# Design review: a minibinder for a Dyadobacter LuxR-type protein

The target is an HTH luxR-type domain-containing protein from Dyadobacter.

Target sequence: MSENSLLTFLDNNNSWQDLAQLLRLTKREWEVVVLLSRGLGTSDIATIICVEPKSVDNYRCKIAGKLKLKGRNKLFFYCLYNRDMLEQIYRQLLSI

Starting binder sequence: SFFLRALREKLWEAIMELFEILKEMVSGKDKGVSPEDINRLLTALLRLYRGYWEVVEIVEEEEEEEEEEEEEEEEEEEEEEED

Predicted complex (target, then binder):
């Protein structure tokens, strides 16, 4: 029935290395990452998760460090580029 | 607490050990291992990781409280020296 598993997605996209780094993220940081992958900016994210925009900036800085992404916009583009992977992992984390 | 900080580290170590075992099972040392078993292990890893989220949230709240207490202690020490 459900043949579109996370395992199949990871194998097909060679995403195992990314998963290792993503496992360092906290729950709050995952929420920010998924929203970034949907194209949302700091102000919109802050409204959605009910924090100050400064807090979202701090989350983005921590995430960028954990993912070893150097540069102000690299995290945003990483999340956009990898949206399908990030959404799939996050959906699995929420369903279990 | 110091217990929860140790638990956070132990949980992370366990998560990465399972992750490496899973990678080895997938990367071609998996002859005779069914995709169902690999997926069960992946699911168990993700459940452990979700538990890790809860511990991290508590530890991060404790660290914030300790920083506030350290600031209060430093202020009290400065006031005592002025007296």
């Amino acid at each position: 029935m459900s043949e579109n598993s996370l395992l199949t997605f990871l194998d097909n996209n060679n995403s195992w290395q990314d998963l290792a780094q993503l496992l360092r993220l906290t729950k709050r940081e995952w929420e920010v990452v998924v929203l970034l992958s949907r194209g949302l900016g700091t102000s919109d994210i802050a409204t959605i998760i009910c924090v100050e925009p400064k807090s979202v900036d701090n989350y983005r800085c921590k995430i960028a460090g954990k993912l070893k992404l150097k540069g102000r916009n690299k995290l945003f583009f990483y999340c956009l580029y990898n949206r399908d992977m990030l959404e799939q992992i996050y959906r699995q984390l929420l369903s279990i | 607490s110091f217990f929860l900080r140790a638990l956070r580290e132990k949980l992370w170590e366990a998560i990465m050990e399972l992750f490496e075992i899973l990678k080895e099972m997938v990367s071609g040392k998996d002859k005779g291992v069914s995709p169902e078993d690999i997926n069960r292990l992946l699911t168990a890893l993700l459940r452990l990781y979700r538990g890790y989220w809860e511990v991290v949230e508590i530890v991060e709240e404790e660290e914030e409280e300790e920083e506030e207490e350290e600031e209060e202690e430093e202020e009290e020490e400065e006031e005592e020296e002025e007296d």

All structures and binding outcomes here are computed predictions, not laboratory measurements.

## The target's W16 patch and the middle of binder helix 2

Trial 1, F19->L + L22->T, is predicted to be about binding-neutral against the incumbent, the best design so far, which remains the starting sequence. On binder helix 1, F19 covers target W16, L19, A20 and L23. The smaller leucine lets go of target L23, but binder M16 takes up that contact, and threonine at position 22 still meets target W16. Salt bridges appear from binder K29 to target D11 and from binder E64 to target K62, so gains may offset the lost hydrophobic bulk.

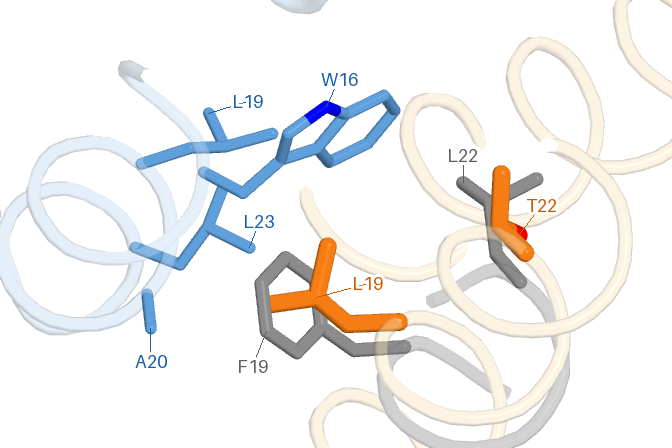
F19->L + L22->T beside target W16, L19, A20 and L23, with old side chains gray, new ones orange and target residues blue. Each close-up shows one of several predicted models, with close polar atoms joined by dashes; some don't hold up in repeat predictions, and the text doesn't count them.

Carrying L22->F + L46->H in trial 2, the modelled complex appears far less stable than the incumbent. Binder L22 rests against target W16, and binder L46, on helix 2, against target Q92 and L93. The variant has no reliable placement. A bulky ring at 22 or a polar one at 46 could each disturb a close hydrophobic fit.

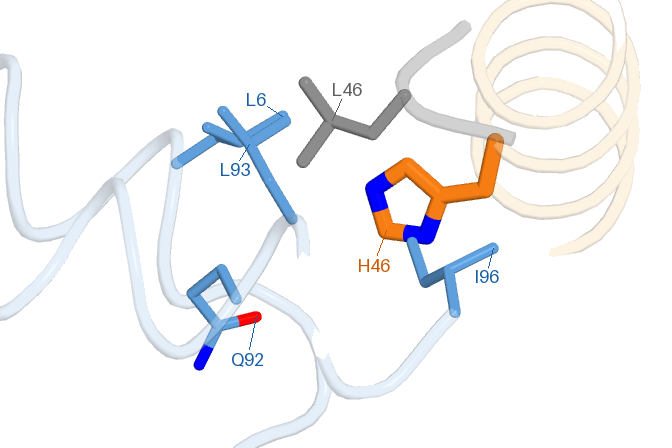
L46->H with target L6, Q92, L93 and I96.

Trial 3 sets L46->V + Y49->F against the incumbent, and its predicted binding is far inferior. Binder Y49, on helix 2, lies against target L23 and L93 while hydrogen-bonding to target W30 and the backbone of target L22, L23 and L25. Phenylalanine lacks the hydroxyl for those bonds, and valine shortens the side chain facing target Q92 and L93. No dependable bound arrangement emerges to separate the effects.

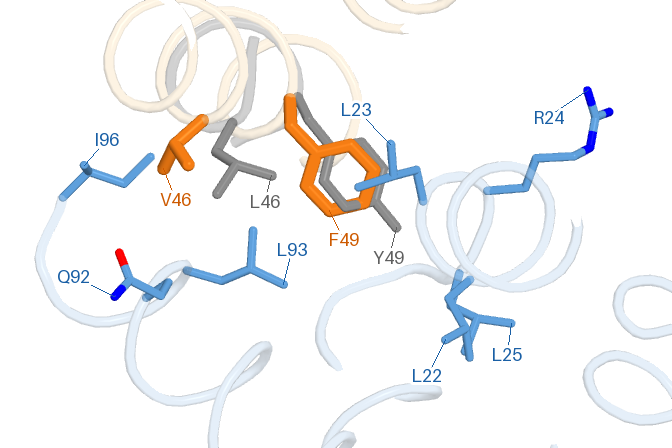
L46->V + Y49->F with target L22, L23, L25, Q92, L93 and I96.

In trial 4, the computed affinity of P35->L + Y49->W comes out far behind the incumbent's. Binder P35, early in helix 2, only grazes target L7. Tryptophan at 49 removes the tyrosine hydroxyl and adds bulk at a closely engaged position, making it the likelier cause, though the variant's position on the target is too uncertain to check.

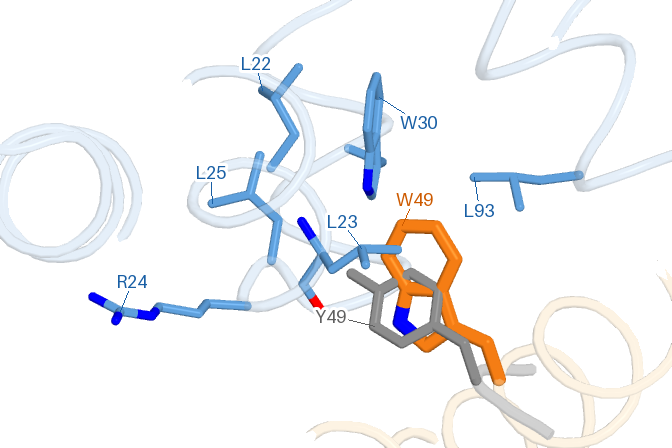
Y49->W with target L22, L23, L25, W30 and L93.

Trial 5 puts L22->F + Y49->F in the binder: by prediction, a much poorer binder than the incumbent. The side chain facing target W16 grows, the hydroxyl at 49 goes, and no trustworthy complex results. Both edits have already appeared in heavy losses, so neither is isolated, but the pattern is consistent with a ring alone being no substitute for tyrosine's hydrogen bonds.

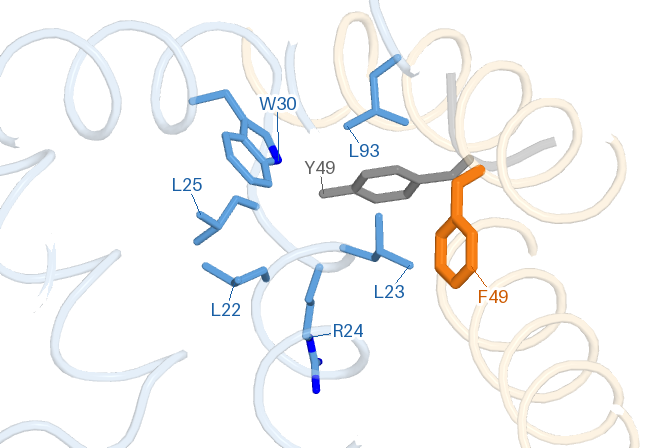
Y49->F with target L22, L23, L25, W30 and L93.

## The target's chain ends and R24

For trial 6, N39->A + R50->I, the direction of predicted binding is sharply downward. On binder helix 2, N39 only brushes target L7, whereas R50 hydrogen-bonds to the backbone of target L93 and I96. Arginine suits the exposed carbonyls at a helix end, and an isoleucine side chain cannot bond to them. That is a plausible cause, although the variant cannot be placed with confidence.

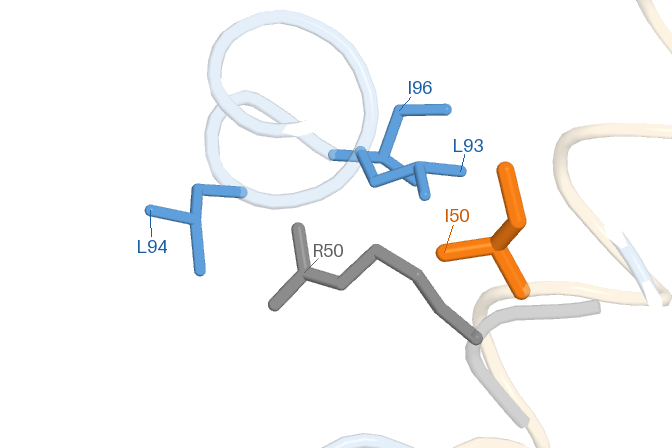
R50->I with target L93, L94 and I96.

Trial 7, W12->Y + L46->V, is a predicted gain for binding, and both edits enter the incumbent. On helix 1, tyrosine keeps tryptophan's contact with target R24 but leaves target L23 to binder M16. Valine at 46 keeps target L93 and trades Q92 for I96. Binder R47 and R50 stop leaning on target I96, while binder N39 reaches target N4 and binder W53 reaches target L94.

The smaller side chains may let the helices seat better, though neither edit earns the credit alone. Since valine is acceptable here, suspicion for trial 3 shifts toward Y49->F.

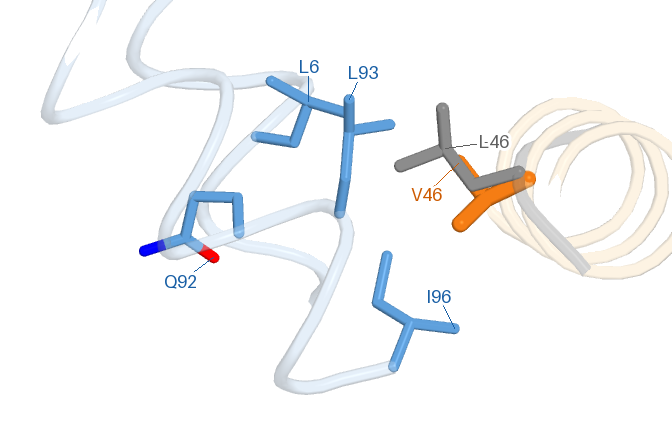
L46->V with target L6, Q92, L93 and I96.

With N39->K + E60->Y in trial 8, the computed complex appears much less stable than the new incumbent. Lysine at 39 nearly loses asparagine's contact with target N4. Farther along helix 2, E60 only skims target T26, and its replacement hydrogen-bonds to target Y59. Binder K23 and R47 also gain contacts with target W16 and I96, respectively. Both edits make the binder less negative, but the contacts do not explain so large a loss.

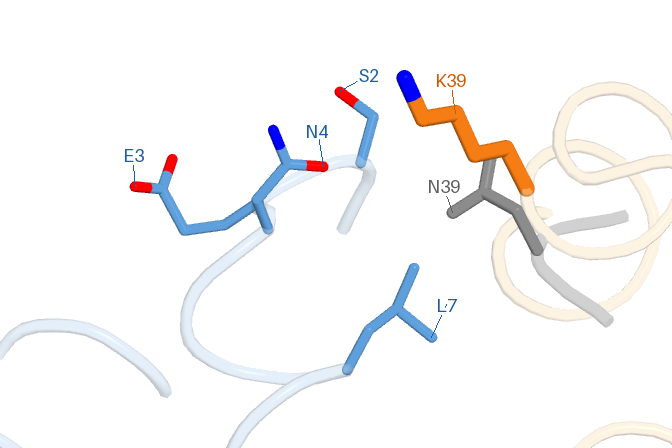
N39->K with target S2, E3, N4 and L7.

## The target's W30 pocket and neighbouring leucines

Trial 9 compares Y49->W + R50->K with the incumbent, and its predicted binding is inferior. Tryptophan nestles among target L19, L23, W30, I89 and L93 but makes none of tyrosine's hydrogen bonds. Lysine touches target L93 without arginine's backbone bond. The binder shifts: its Y12 bonds to the backbone of target A20, and its Y12 and I15 meet target L23. Meanwhile binder F19 leaves target A20 and L23, and binder V26 leaves target W16. Broader hydrophobic contact at 49 apparently does not repay these losses.

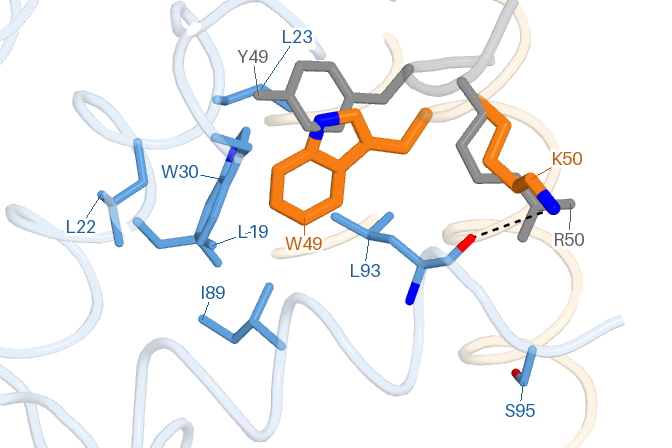
Y49->W + R50->K with target L19, L23, W30, I89 and L93.

In trial 10, the modelled affinity of L42->S + V46->I comes out behind the incumbent's. Binder L42, on helix 2, sits against target L6 and L7, whereas the small, polar serine scarcely reaches target E3 and L7. Isoleucine at 46 keeps valine's partners, target L93 and I96. Helix 1 contacts rearrange, binder I38 loses target L7, and binder W53 loses target L94. Uncovering the target's N-terminal leucines is the most direct explanation, though extra bulk at 46 may contribute.

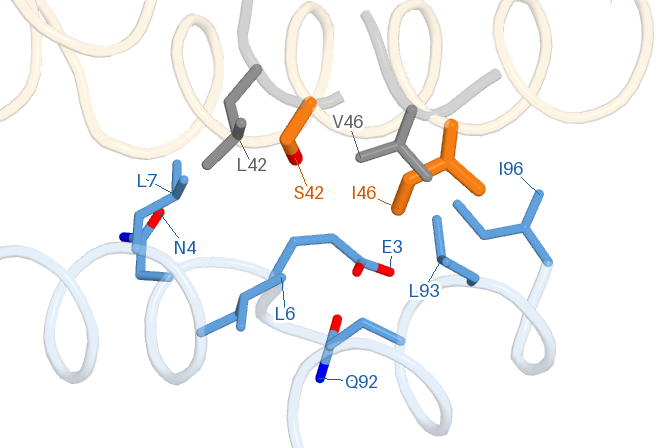
L42->S + V46->I with target E3, L6, L7, L93 and I96.

Trial 11 places F19->L + Y49->V in the binder: expected to bind more poorly than the incumbent. Leucine again falls short of target L23, which binder I15 now touches in place of M16. Valine at 49 retains only target L93, with no hydrogen bonds. Because F19->L belongs to a neutral pair in trial 1, losing the tyrosine is the likelier cost.

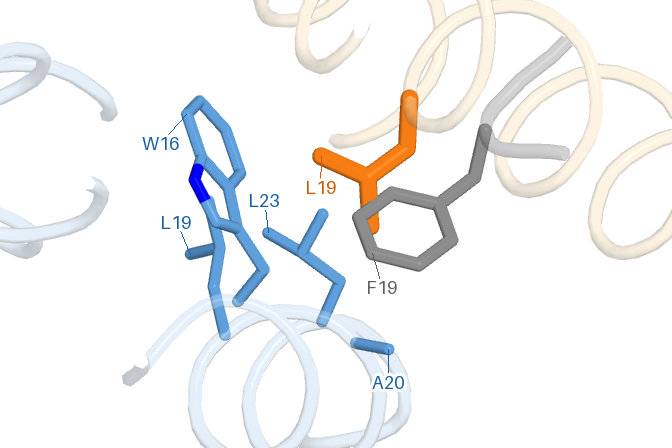
F19->L with target W16, L19, A20 and L23.

For trial 12, N39->L + V46->L, predicted binding moves steeply downward. The edits replace the polar side chain beside target N4 with a hydrophobic one and restore the longer residue facing target L93 and I96. No convincing docked structure results. The reversal may undo the seating gained in trial 7, but the starting design docks with L46, so that leucine alone is an incomplete explanation.

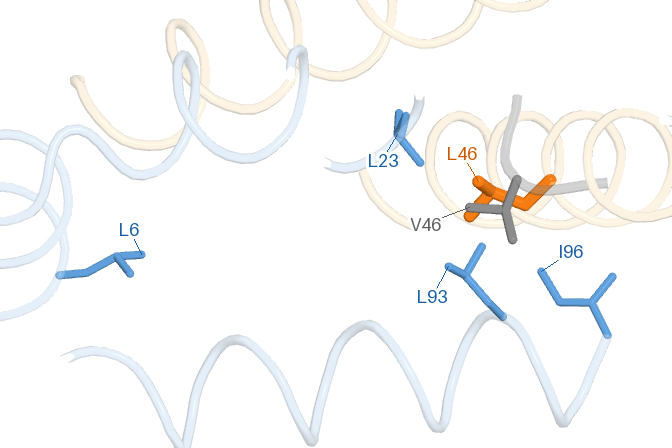
V46->L with target L6, L23, L93 and I96.

## Binder helix 1 and the surface around target L7 and I96

Trial 13, Y12->E + S27->Q, is a computed gain for binding, and both edits are carried forward. Glutamate at 12 gives up tyrosine's contact with target R24 and finds no lasting partner. Glutamine at 27, also on helix 1, just reaches target W16, where serine had no consistent contact.

The new packing lies elsewhere: binder I15 meets target L23, binder K23 meets target W16, and binder L42 meets target I96. Removing the ring may let the binder settle, and glutamate may complement target R24 at a distance, but no salt bridge appears and neither edit is isolated.

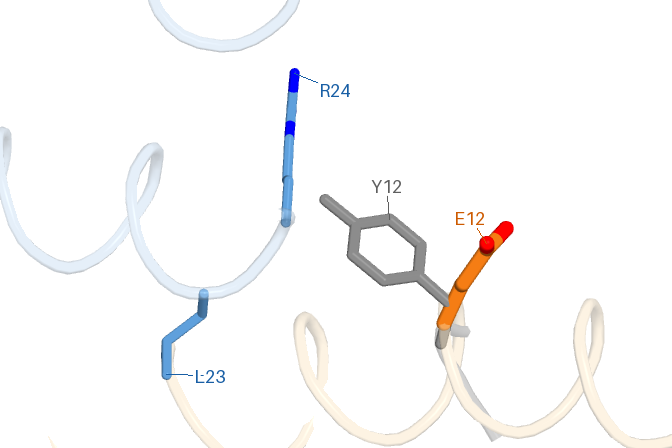
Y12->E with target L23 and R24.

Carrying I38->Y + L42->A in trial 14, the predicted complex appears less stable than this incumbent. Position 38 on helix 2 only grazes target L7 with either side chain. Binder L42 spans target L6, L7 and I96, while alanine keeps only L7. Together with the serine in trial 10, this suggests that position 42 needs hydrophobic reach.

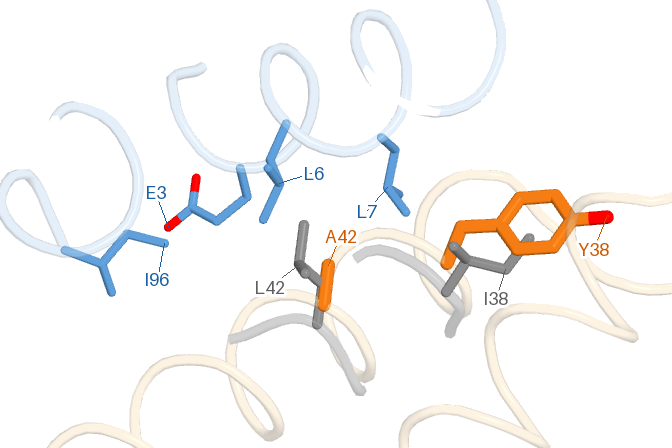
I38->Y + L42->A with target E3, L6, L7 and I96.

Trial 15 weighs V26->I + N39->E against the incumbent, and its modelled binding is inferior. Isoleucine on helix 1 touches target W16 as valine does, and glutamate engages target N4 and L7 where asparagine only brushes N4. However, binder K23 loses target W16 and binder L42 loses target I96. The larger side chains may nudge the binder away from those contacts.

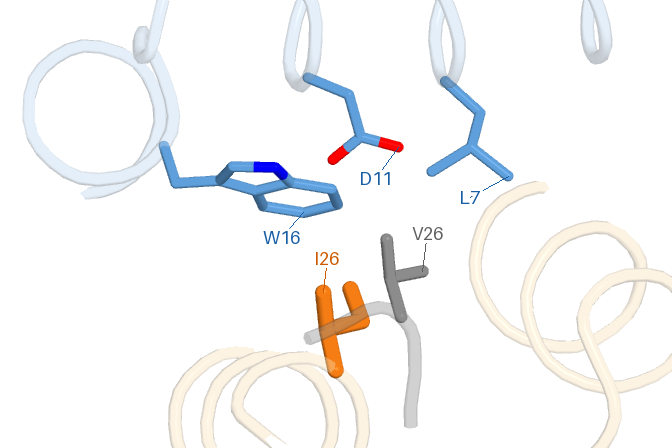
V26->I with target L7, D11 and W16.

In trial 16, the predicted affinity of M16->D + V46->I comes out behind the incumbent's. Aspartate on helix 1 exchanges methionine's contact with target L23 for a salt bridge to target R24. Isoleucine keeps target L93 and I96, and binder R50 gains a bond to the backbone of target L94. Yet binder I15 loses target L23 and binder L42 loses target I96, so the new polar bonds seem not to make up for the lost hydrophobic cover.

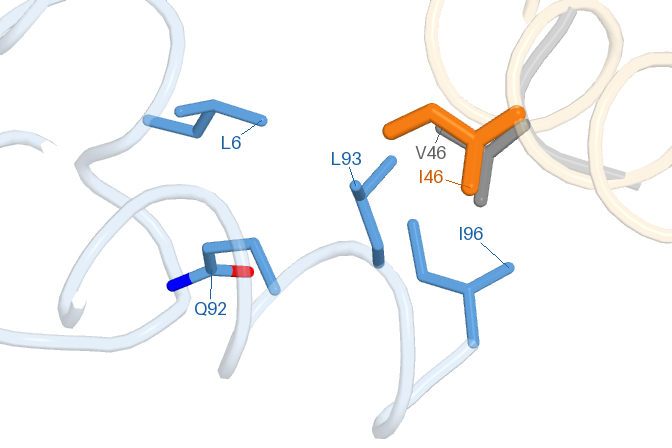
V46->I with target L6, Q92, L93 and I96.

## The whole interface

The best design overall comes from trial 13. It differs from the start by W12->E + S27->Q + L46->V and is predicted to bind far better.

Final binder sequence: SFFLRALREKLEEAIMELFEILKEMVQGKDKGVSPEDINRLLTALVRLYRGYWEVVEIVEEEEEEEEEEEEEEEEEEEEEEED

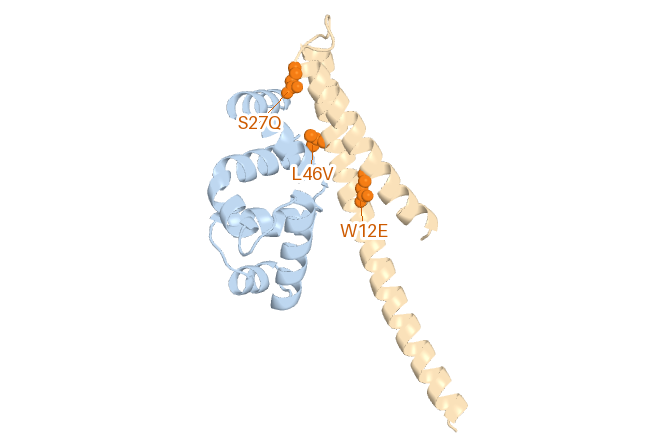
The whole final complex, with the target pale blue, the binder pale orange and the side chains that differ from the start as orange spheres.

The predictions favor a largely hydrophobic two-helix face secured by hydrogen bonds to the target's backbone. Because every trial pairs edits, preferences at single positions remain inferences.

On binder helix 1, they favor nonpolar I15 and M16 over target L23, a large hydrophobic residue at 19 across target W16, L19 and A20, and binder L22, K23 and V26 around target W16. Position 12 needs no aromatic ring.

On binder helix 2, they favor leucine at 42 to span target L6, L7 and I96, and compact valine at 46 against target L93 and I96. Tyrosine at 49 bonds to target W30 and the backbone of target L22 and L25, while arginine at 50 holds the backbone of target L93 and I96. Binder W53 bonds to the backbone of target L25 and lies among target T26, K27, W30, Y90 and L94. Binder T43 and V56 cover target I96 and T26, respectively, though like W53 they are untested by any edit.

The predictions disfavor designs that replace binder Y49 or R50, shrink L42, enlarge V46, put phenylalanine at 22 or trade the hydrophobic contact at 16 for a salt bridge. Binder N39 also merits caution: its contact is light, yet every pair that changes it is predicted to bind worse.